Engineer: The target is the MIP18 family-like domain-containing protein from Companilactobacillus: MSTNEIKQVLSTIIDPDMEIDIVNLGLIYNIELSDTICKITMTMPTRSCQYGESIVDKIKKTIENLDGVTQCNINLVWTPAWTKEKMTKLARLSLGM

The starting antibody Fv, with heavy (HC) and light (LC) chains each numbered sequentially, is: VH: QVQLVQSGAEVKKPGSSVKVSCKASGYTFTNFAISWVRQAPGQGLEYLGYILPRHGYTNYNDKFKGRVTITADKSTSTAYMELSSLRSEDTAVYYCARLLKLGGKIAKAVWGQGTMVTVSS VL: DVVMTQSPLSLPVTLGQPASISCRSSQSVYHEFLGNRLYWFQQRPGQSPRRLIYKASNRDSGVPDRFSGSGSGTDFTLKISRVEAEDVGVYYCMQLRYNPRTFGQGTKLEIK

Computed backbone of the complex, before any changes:
Amino acid sequence: MSTNEIKQVLSTIIDPDMEIDIVNLGLIYNIELSDTICKITMTMPTRSCQYGESIVDKIKKTIENLDGVTQCNINLVWTPAWTKEKMTKLARLSLGM
Amino acid sequence: QVQLVQSGAEVKKPGSSVKVSCKASGYTFTNFAISWVRQAPGQGLEYLGYILPRHGYTNYNDKFKGRVTITADKSTSTAYMELSSLRSEDTAVYYCARLLKLGGKIAKAVWGQGTMVTVSS
Amino acid sequence: DVVMTQSPLSLPVTLGQPASISCRSSQSVYHEFLGNRLYWFQQRPGQSPRRLIYKASNRDSGVPDRFSGSGSGTDFTLKISRVEAEDVGVYYCMQLRYNPRTFGQGTKLEIK
Repeated sequence: MSTNEIKQVLSTIIDPDMEIDIVNLGLIYNIELSDTICKITMTMPTRSCQYGESIVDKIKKTIENLDGVTQCNINLVWTPAWTKEKMTKLARLSLGM
Repeated sequence: QVQLVQSGAEVKKPGSSVKVSCKASGYTFTNFAISWVRQAPGQGLEYLGYILPRHGYTNYNDKFKGRVTITADKSTSTAYMELSSLRSEDTAVYYCARLLKLGGKIAKAVWGQGTMVTVSS
Repeated sequence: DVVMTQSPLSLPVTLGQPASISCRSSQSVYHEFLGNRLYWFQQRPGQSPRRLIYKASNRDSGVPDRFSGSGSGTDFTLKISRVEAEDVGVYYCMQLRYNPRTFGQGTKLEIK
């Protein structure tokens, strides 16, 4: 299991408001895999995001269901702050930007 | 030119199913959601759901959950909406649409021409 | 579901006069990043709907500047500064802040 494979799985998780996967939205800052323990450093578009807890829970459950991962720890951070410039070109296009 | 072209009109019996196609052209199909909306004769617009073709992710109006299935075929740039267990109140024009979250100079909202589905015994 | 309420439902207008259509949502449709999640559509007789306004106040490309949208949160207005014969049709607001997306009942604009 590689961090690239974990990133591919994360690309299936959709922000329900943006209708964009969390990888293309630029929410994933870092992925670390040590033995079977995965640490994901990530953010949300705003601190007041109503769906933040449910997205974090979905990430954790999805990653912990992978072969080779026994635990997923989410490090939710606010520095550096998310901005629209963190979205991929694909994400900005899909919004009509 | 960006187009959404739908399959032709259908006449169906109650209890059967209908599958409407929506072929996209003039843009990269996997970049945008496709929404499905219907309009019964003389009535307003009603939202059915959408698909994100890149992922296959769908979201359905709970009113239709269990009877509506939305799919996409990336190789043909075609979205499909299937409605099962048809009733007479399902008689409507069914539209597919690319309804963008934001607008801009690069991409525009586009509707299909509509598909009339008539359910009668 | 978020209920979208349009007023009036029937709007007879004299050519060249202004028209105003109200749309209210049962809860705020504002998103912190995406703004007001409110569209306006026009459906001319016998045609597919056409989006006029996105984000409550932004005109789509090719929409005449006599159309304008305003409002925020729960209270929105579509205005036509001078009604033309081609403006006949049904106008819908739609919210897309919450699933399912929902439309108002429609406002039928007619020339009297």

Analyst: All structures and binding effects here are computed rather than measured.

Engineer: How does predicted affinity change with LC L34F?

Analyst: Predicted affinity falls sharply. LC Leu34, in CDR-L1, rests against target Met18, and the mutant has no reliable binding pose. A rigid aromatic ring may not fit where leucine does.

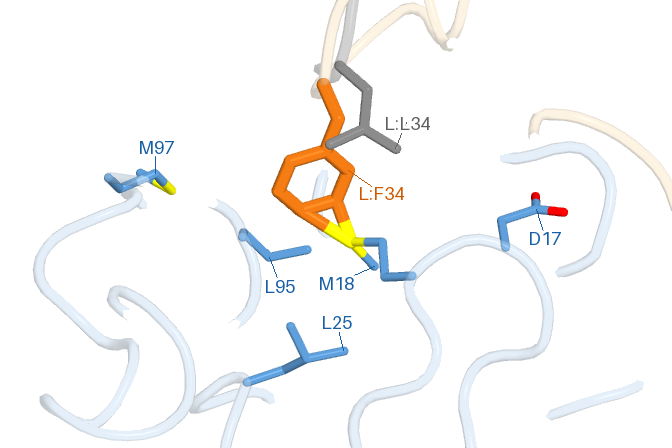
LC L34F, with the old side chain gray, the new one orange, and target residues including Asp17, Met18 and Leu95 blue. These views use one predicted model apiece and draw its polar contacts as dashes; the text follows the consensus of the predictions, so the two can differ.

Engineer: Is LC L34P an upgrade over the template, our best design so far?

Analyst: No, it's a large predicted downgrade, so the start remains the template. Again the binder can't be placed with confidence. Proline may bend the loop as well as give up leucine's contact with target Met18.

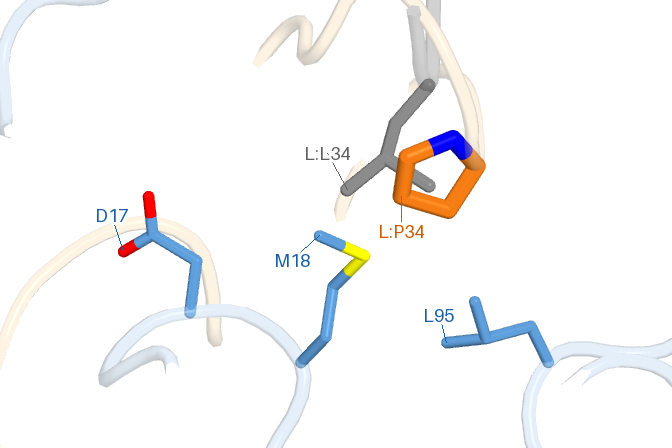
LC L34P beside target Asp17, Met18 and Leu95.

Engineer: Is HC L52N + R54M expected to enhance or reduce affinity?

Analyst: It's expected to reduce it. In CDR-H2, HC Leu52 touches target Ile14 and Glu19, while HC Arg54 lies against target Leu90. The mutant's pose is uncertain. Polar asparagine may suit target Ile14 poorly, but either substitution could be responsible.

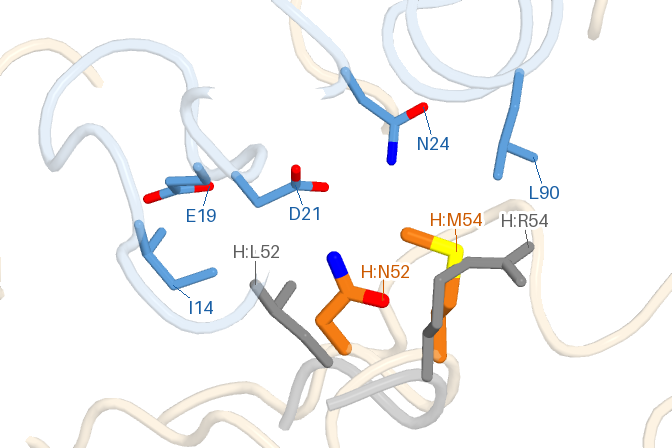
HC L52N + R54M with target Ile14, Glu19 and Leu90.

Engineer: I'm worried LC E32L might wreck binding. Should I be?

Analyst: Binding is predicted to worsen, yes. LC Glu32 in CDR-L1 only grazes target Thr46 and Ser48, and the mutant has no dependable pose, so contacts explain little. Those hydroxyl-bearing residues may prefer a polar neighbour.

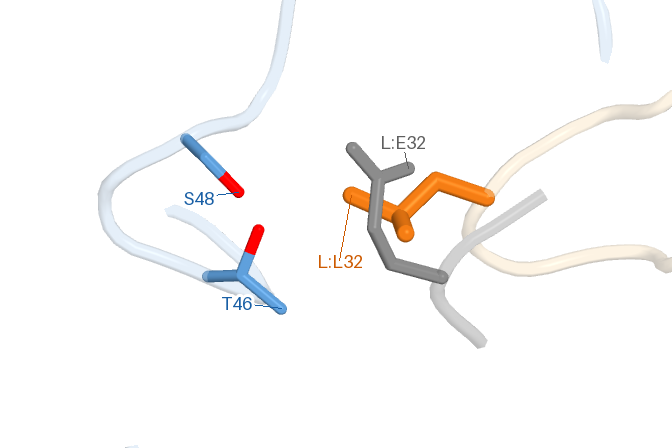
LC E32L near target Thr46 and Ser48.

Engineer: Does LC E32Q + R97L make this a weaker binder?

Analyst: Yes, much weaker in the prediction. LC Glu32 loses its charge, and leucine can't make the salt bridge from LC Arg97, in CDR-L3, to target Asp17. No clear pose emerges, and the two effects can't be separated.

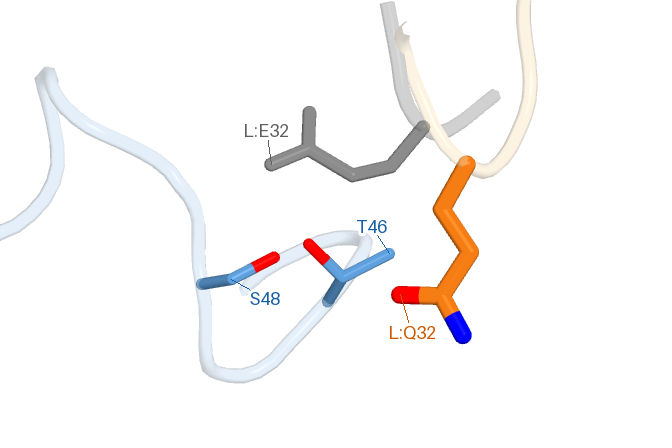
LC E32Q near target Thr46 and Ser48.

Engineer: What happens to predicted affinity with HC H55Q + LC R97H?

Analyst: Predicted affinity rises, and this mutant becomes the template. HC Gln55 in CDR-H2 keeps histidine's contact with target Ile14 and hydrogen bond to target Asp21. LC His97 gives up the salt bridge and only brushes target Asp17, Gln50 and Tyr51. However, LC Arg37 now forms a salt bridge with target Asp17 and hydrogen-bonds to its backbone. That handover may help, though neither substitution can be credited alone.

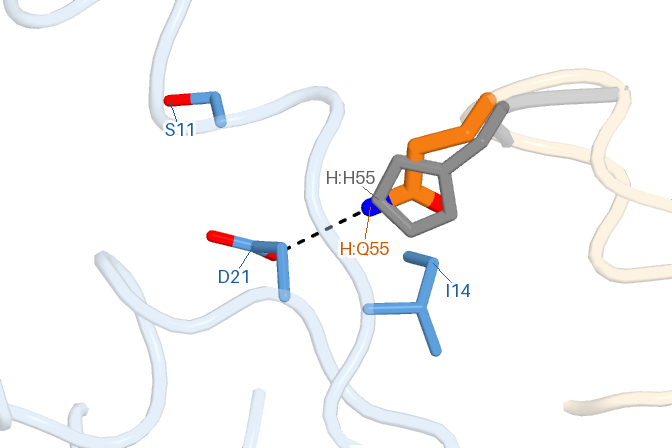
HC H55Q with target Ser11, Ile14 and Asp21.

Engineer: Is HC Y57V + G103D an upgrade over this template?

Analyst: No, it's a predicted downgrade. HC Val57 in CDR-H2 still touches target Ile14, but HC Gln55 no longer does. In CDR-H3, where HC Gly103 skims target Gly96, aspartate gains a backbone-to-backbone hydrogen bond with target Leu95. Thinner coverage of target Ile14, or the added charge, may outweigh that bond.

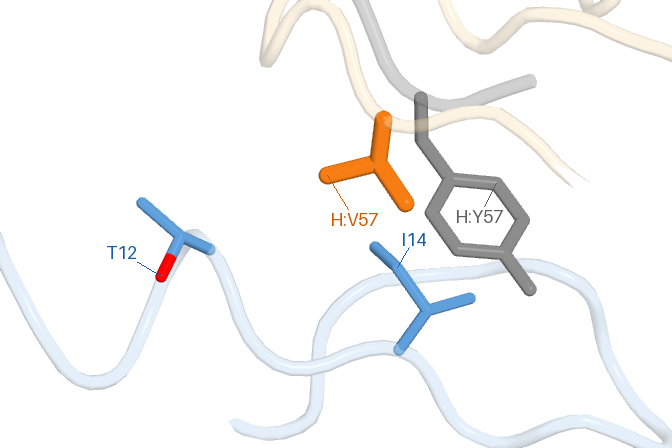
HC Y57V beside target Thr12 and Ile14.

Engineer: Should HC F32Y + LC F33I be affinity-enhancing or affinity-reducing?

Analyst: It's expected to be reducing. HC Phe32 in CDR-H1 sits on the target's helical Leu93 and Ser94, while LC Phe33 in CDR-L1 nestles against target Met18, Trp82 and Lys84. With no trustworthy mutant pose, I can only infer that the added hydroxyl, the lost ring or both spoil the fit.

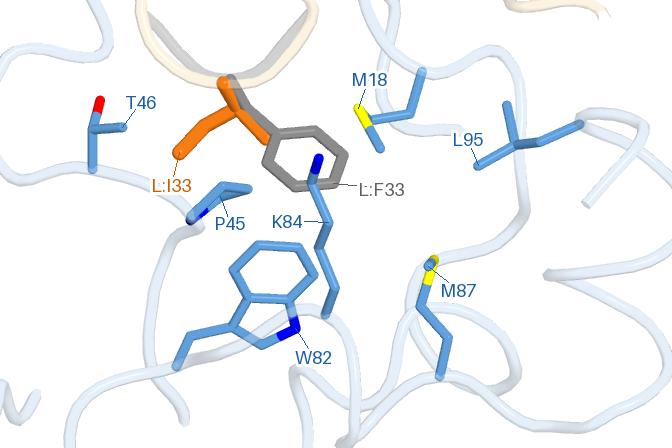
LC F33I among target Met18, Trp82 and Lys84.

Engineer: Should I worry that HC L102G might wreck binding?

Analyst: No, predicted binding seems about the same, and the template stays. HC Leu102 in CDR-H3 contacts target Leu95 and Met97, with a backbone hydrogen bond to the former; glycine hardly reaches that stretch. New contacts may compensate: HC Ile106 meets target Leu93, and LC Phe33 meets target Met97.

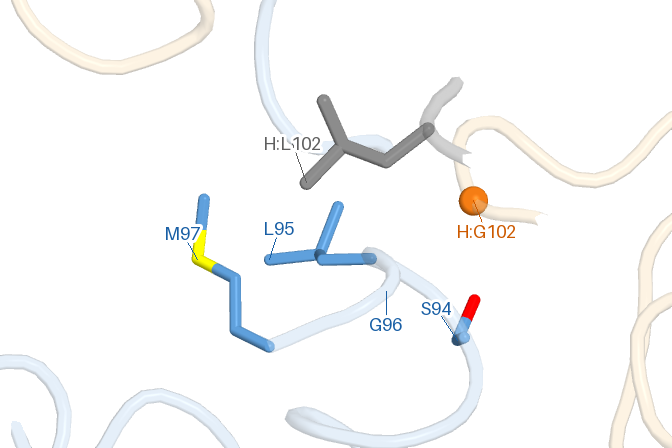
HC L102G along target Ser94, Leu95, Gly96 and Met97.

Engineer: Does LC R101L weaken the binder?

Analyst: Yes, it's predicted to be weaker. LC Arg101 in CDR-L3 forms a salt bridge with target Glu19, whereas leucine makes no lasting contact. HC Leu52 also loses touch with target Glu19, and LC Arg37 loses its salt bridge to target Asp17. The positive charge probably helps seat this acidic loop.

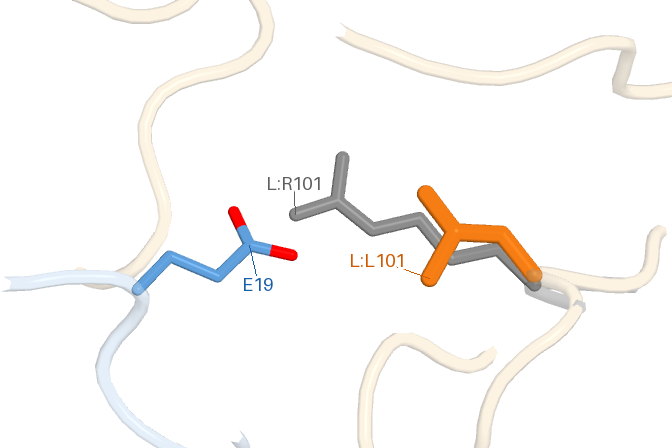
LC R101L beside target Glu19.

Engineer: Describe the change in predicted affinity from HC Q55Y + Y57M.

Analyst: Predicted affinity rises, making this the template. HC Tyr55 retains glutamine's contact with target Ile14 and hydrogen bond to target Asp21. It also lies against target Ile20 and Asp21 and hydrogen-bonds to the latter's backbone. HC Met57 stays on target Ile14, while HC Asn31 leaves target Leu90. The new tyrosine's reach is a plausible cause, though the substitutions come together.

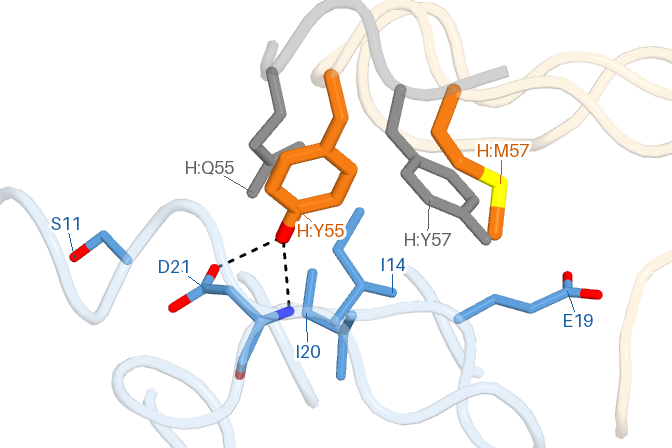
HC Q55Y + Y57M with target Ile14, Ile20 and Asp21.

Engineer: Is HC Y55H an upgrade?

Analyst: No, it's a large predicted downgrade. Tyrosine's interactions with target Ile14, Ile20 and Asp21 give way to an uncertain pose. Histidine is shorter, yet it does reach target Asp21 in the starting design, so its effect may depend on the other substitutions now present.

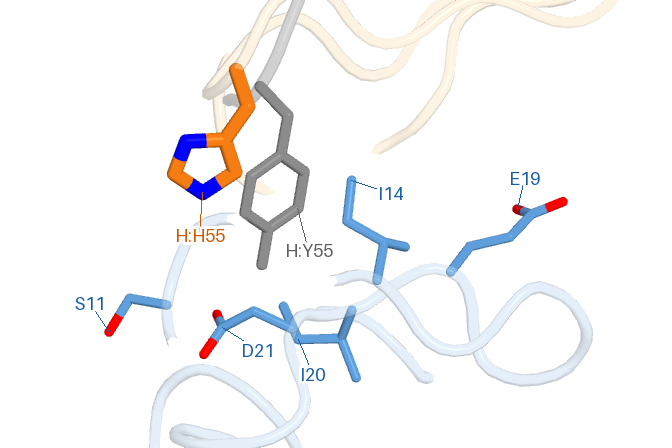
HC Y55H laid onto the template's pose, with target Ile14, Ile20 and Asp21.

Engineer: Is HC K101F expected to enhance affinity or reduce it?

Analyst: It's expected to reduce it. HC Lys101 in CDR-H3 runs along target Met18, Glu19 and Leu95 and forms a salt bridge with that glutamate, which phenylalanine merely grazes. The site appears to suit a flexible hydrocarbon chain with a positive tip.

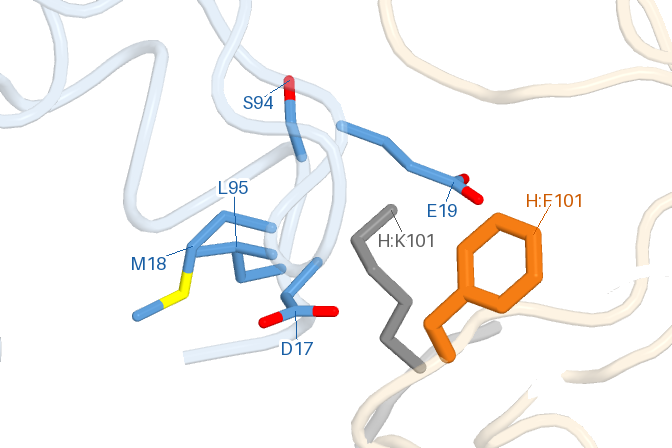
HC K101F among target Met18, Glu19 and Leu95.

Engineer: I'm worried HC G103H + LC E32L might wreck binding. Should I be?

Analyst: Yes, binding is predicted to worsen. In this template, LC Glu32 rests on target Thr46 and hydrogen-bonds to target Ser48; leucine scarcely meets either. HC His103, like glycine, only skims the target around Leu95 and Gly96. HC Lys101 gains a hydrogen bond to the backbone of target Met18, but LC Arg37 loses its salt bridge to target Asp17. LC E32L is unfavourable alone in the starting design, so it probably contributes.

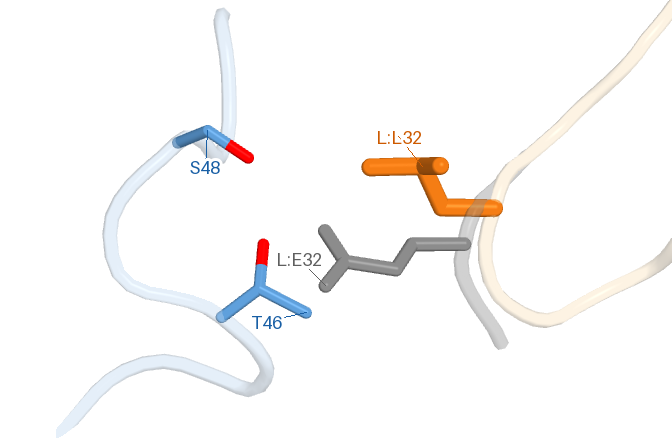
LC E32L beside target Thr46 and Ser48.

Engineer: How does predicted affinity respond to HC M57Y?

Analyst: Predicted affinity rises, and this becomes the template. Both side chains touch target Ile14, so the contacts don't explain the gain, though a ring may cover it better. This also points to HC Tyr55 as the source of the improvement with HC Q55Y + Y57M.

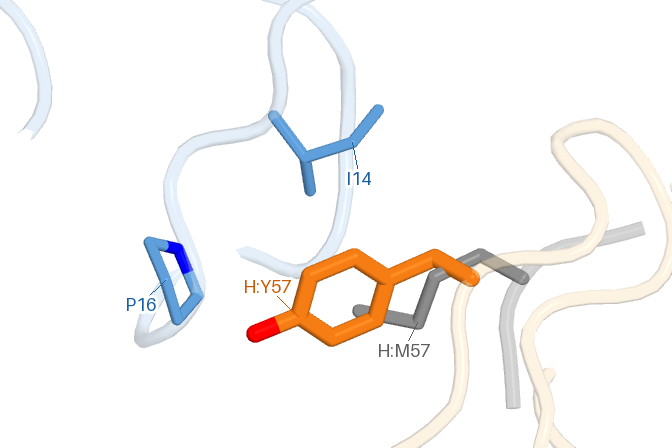
HC M57Y near target Ile14 and Pro16.

Engineer: Is LC E32R + L34E an upgrade over that?

Analyst: No, it's a steep predicted downgrade. LC Arg32 stays on target Thr46 but lacks the hydrogen bond to target Ser48. LC Leu34 contacts target Asp17 and Met18, whereas glutamate only brushes target Lys84. HC Lys101 loses contact with target Met18 and Leu95, and LC His31 with target Asp17. In exchange, HC Tyr50 hydrogen-bonds to target Glu19, and LC Phe33 reaches target Pro45 and Thr46. The acidic loop may repel LC Glu34, but neither substitution is isolated.

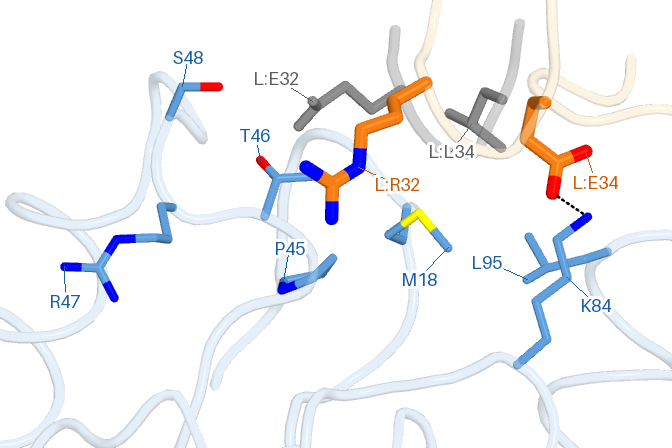
LC E32R + L34E with target Met18, Thr46, Ser48 and Lys84.

Engineer: Does HC Y55F + K101R make it a weaker binder?

Analyst: Yes, it's predicted to be far weaker, with no convincing pose. Phenylalanine lacks the hydroxyl that HC Tyr55 offers target Asp21. Arginine keeps the charge of HC Lys101, but its broader tip may fit poorly among target Met18, Glu19 and Leu95. Either could account for the loss.

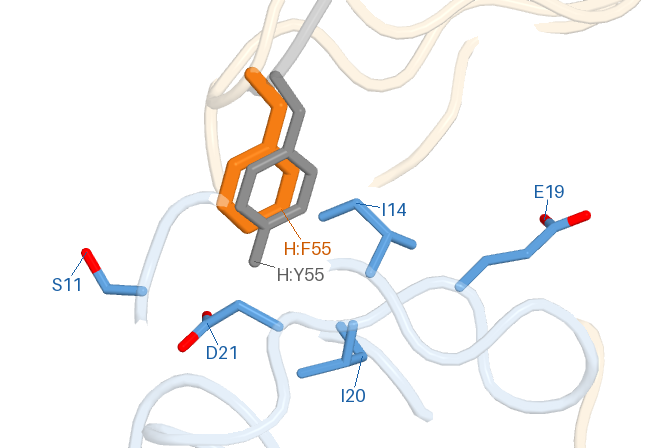
HC Y55F beside target Ile14, Ile20 and Asp21.

Engineer: Which design ranks best overall?

Analyst: The one differing from the start by HC H55Y + LC R97H. Its predicted binding is far better, and its interface is confidently modelled: VH: QVQLVQSGAEVKKPGSSVKVSCKASGYTFTNFAISWVRQAPGQGLEYLGYILPRYGYTNYNDKFKGRVTITADKSTSTAYMELSSLRSEDTAVYYCARLLKLGGKIAKAVWGQGTMVTVSS VL: DVVMTQSPLSLPVTLGQPASISCRSSQSVYHEFLGNRLYWFQQRPGQSPRRLIYKASNRDSGVPDRFSGSGSGTDFTLKISRVEAEDVGVYYCMQLHYNPRTFGQGTKLEIK

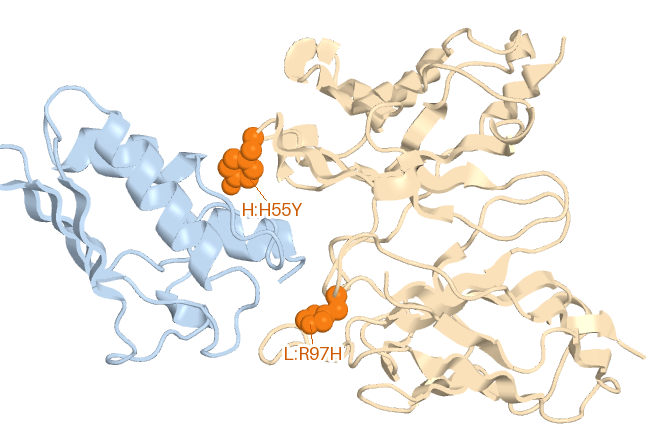
The final complex, with the target pale blue, the binder pale orange, and HC Tyr55 and LC His97 as orange spheres.

Engineer: What does this target want from a binder?

Analyst: The predictions favour surrounding the target's acidic loop, from Ile14 to Asp21. Its charges call for positive partners: HC Lys101 and LC Arg101 for target Glu19, and LC Arg37 for target Asp17. Tyrosine is favoured at HC 55, with a ring for target Ile14 and Ile20 and hydrogen bonding for target Asp21, and at HC 57, over target Ile14. Target Met18 suits hydrophobic LC Phe33 and Leu34, while target Thr46 and Ser48 suit polar LC Glu32. The side chain of HC Leu102 appears dispensable.

They argue against replacing HC Lys101, LC Arg101 or LC Glu32 with hydrophobic residues, putting phenylalanine or proline at LC 34, or trading either favoured tyrosine for something smaller.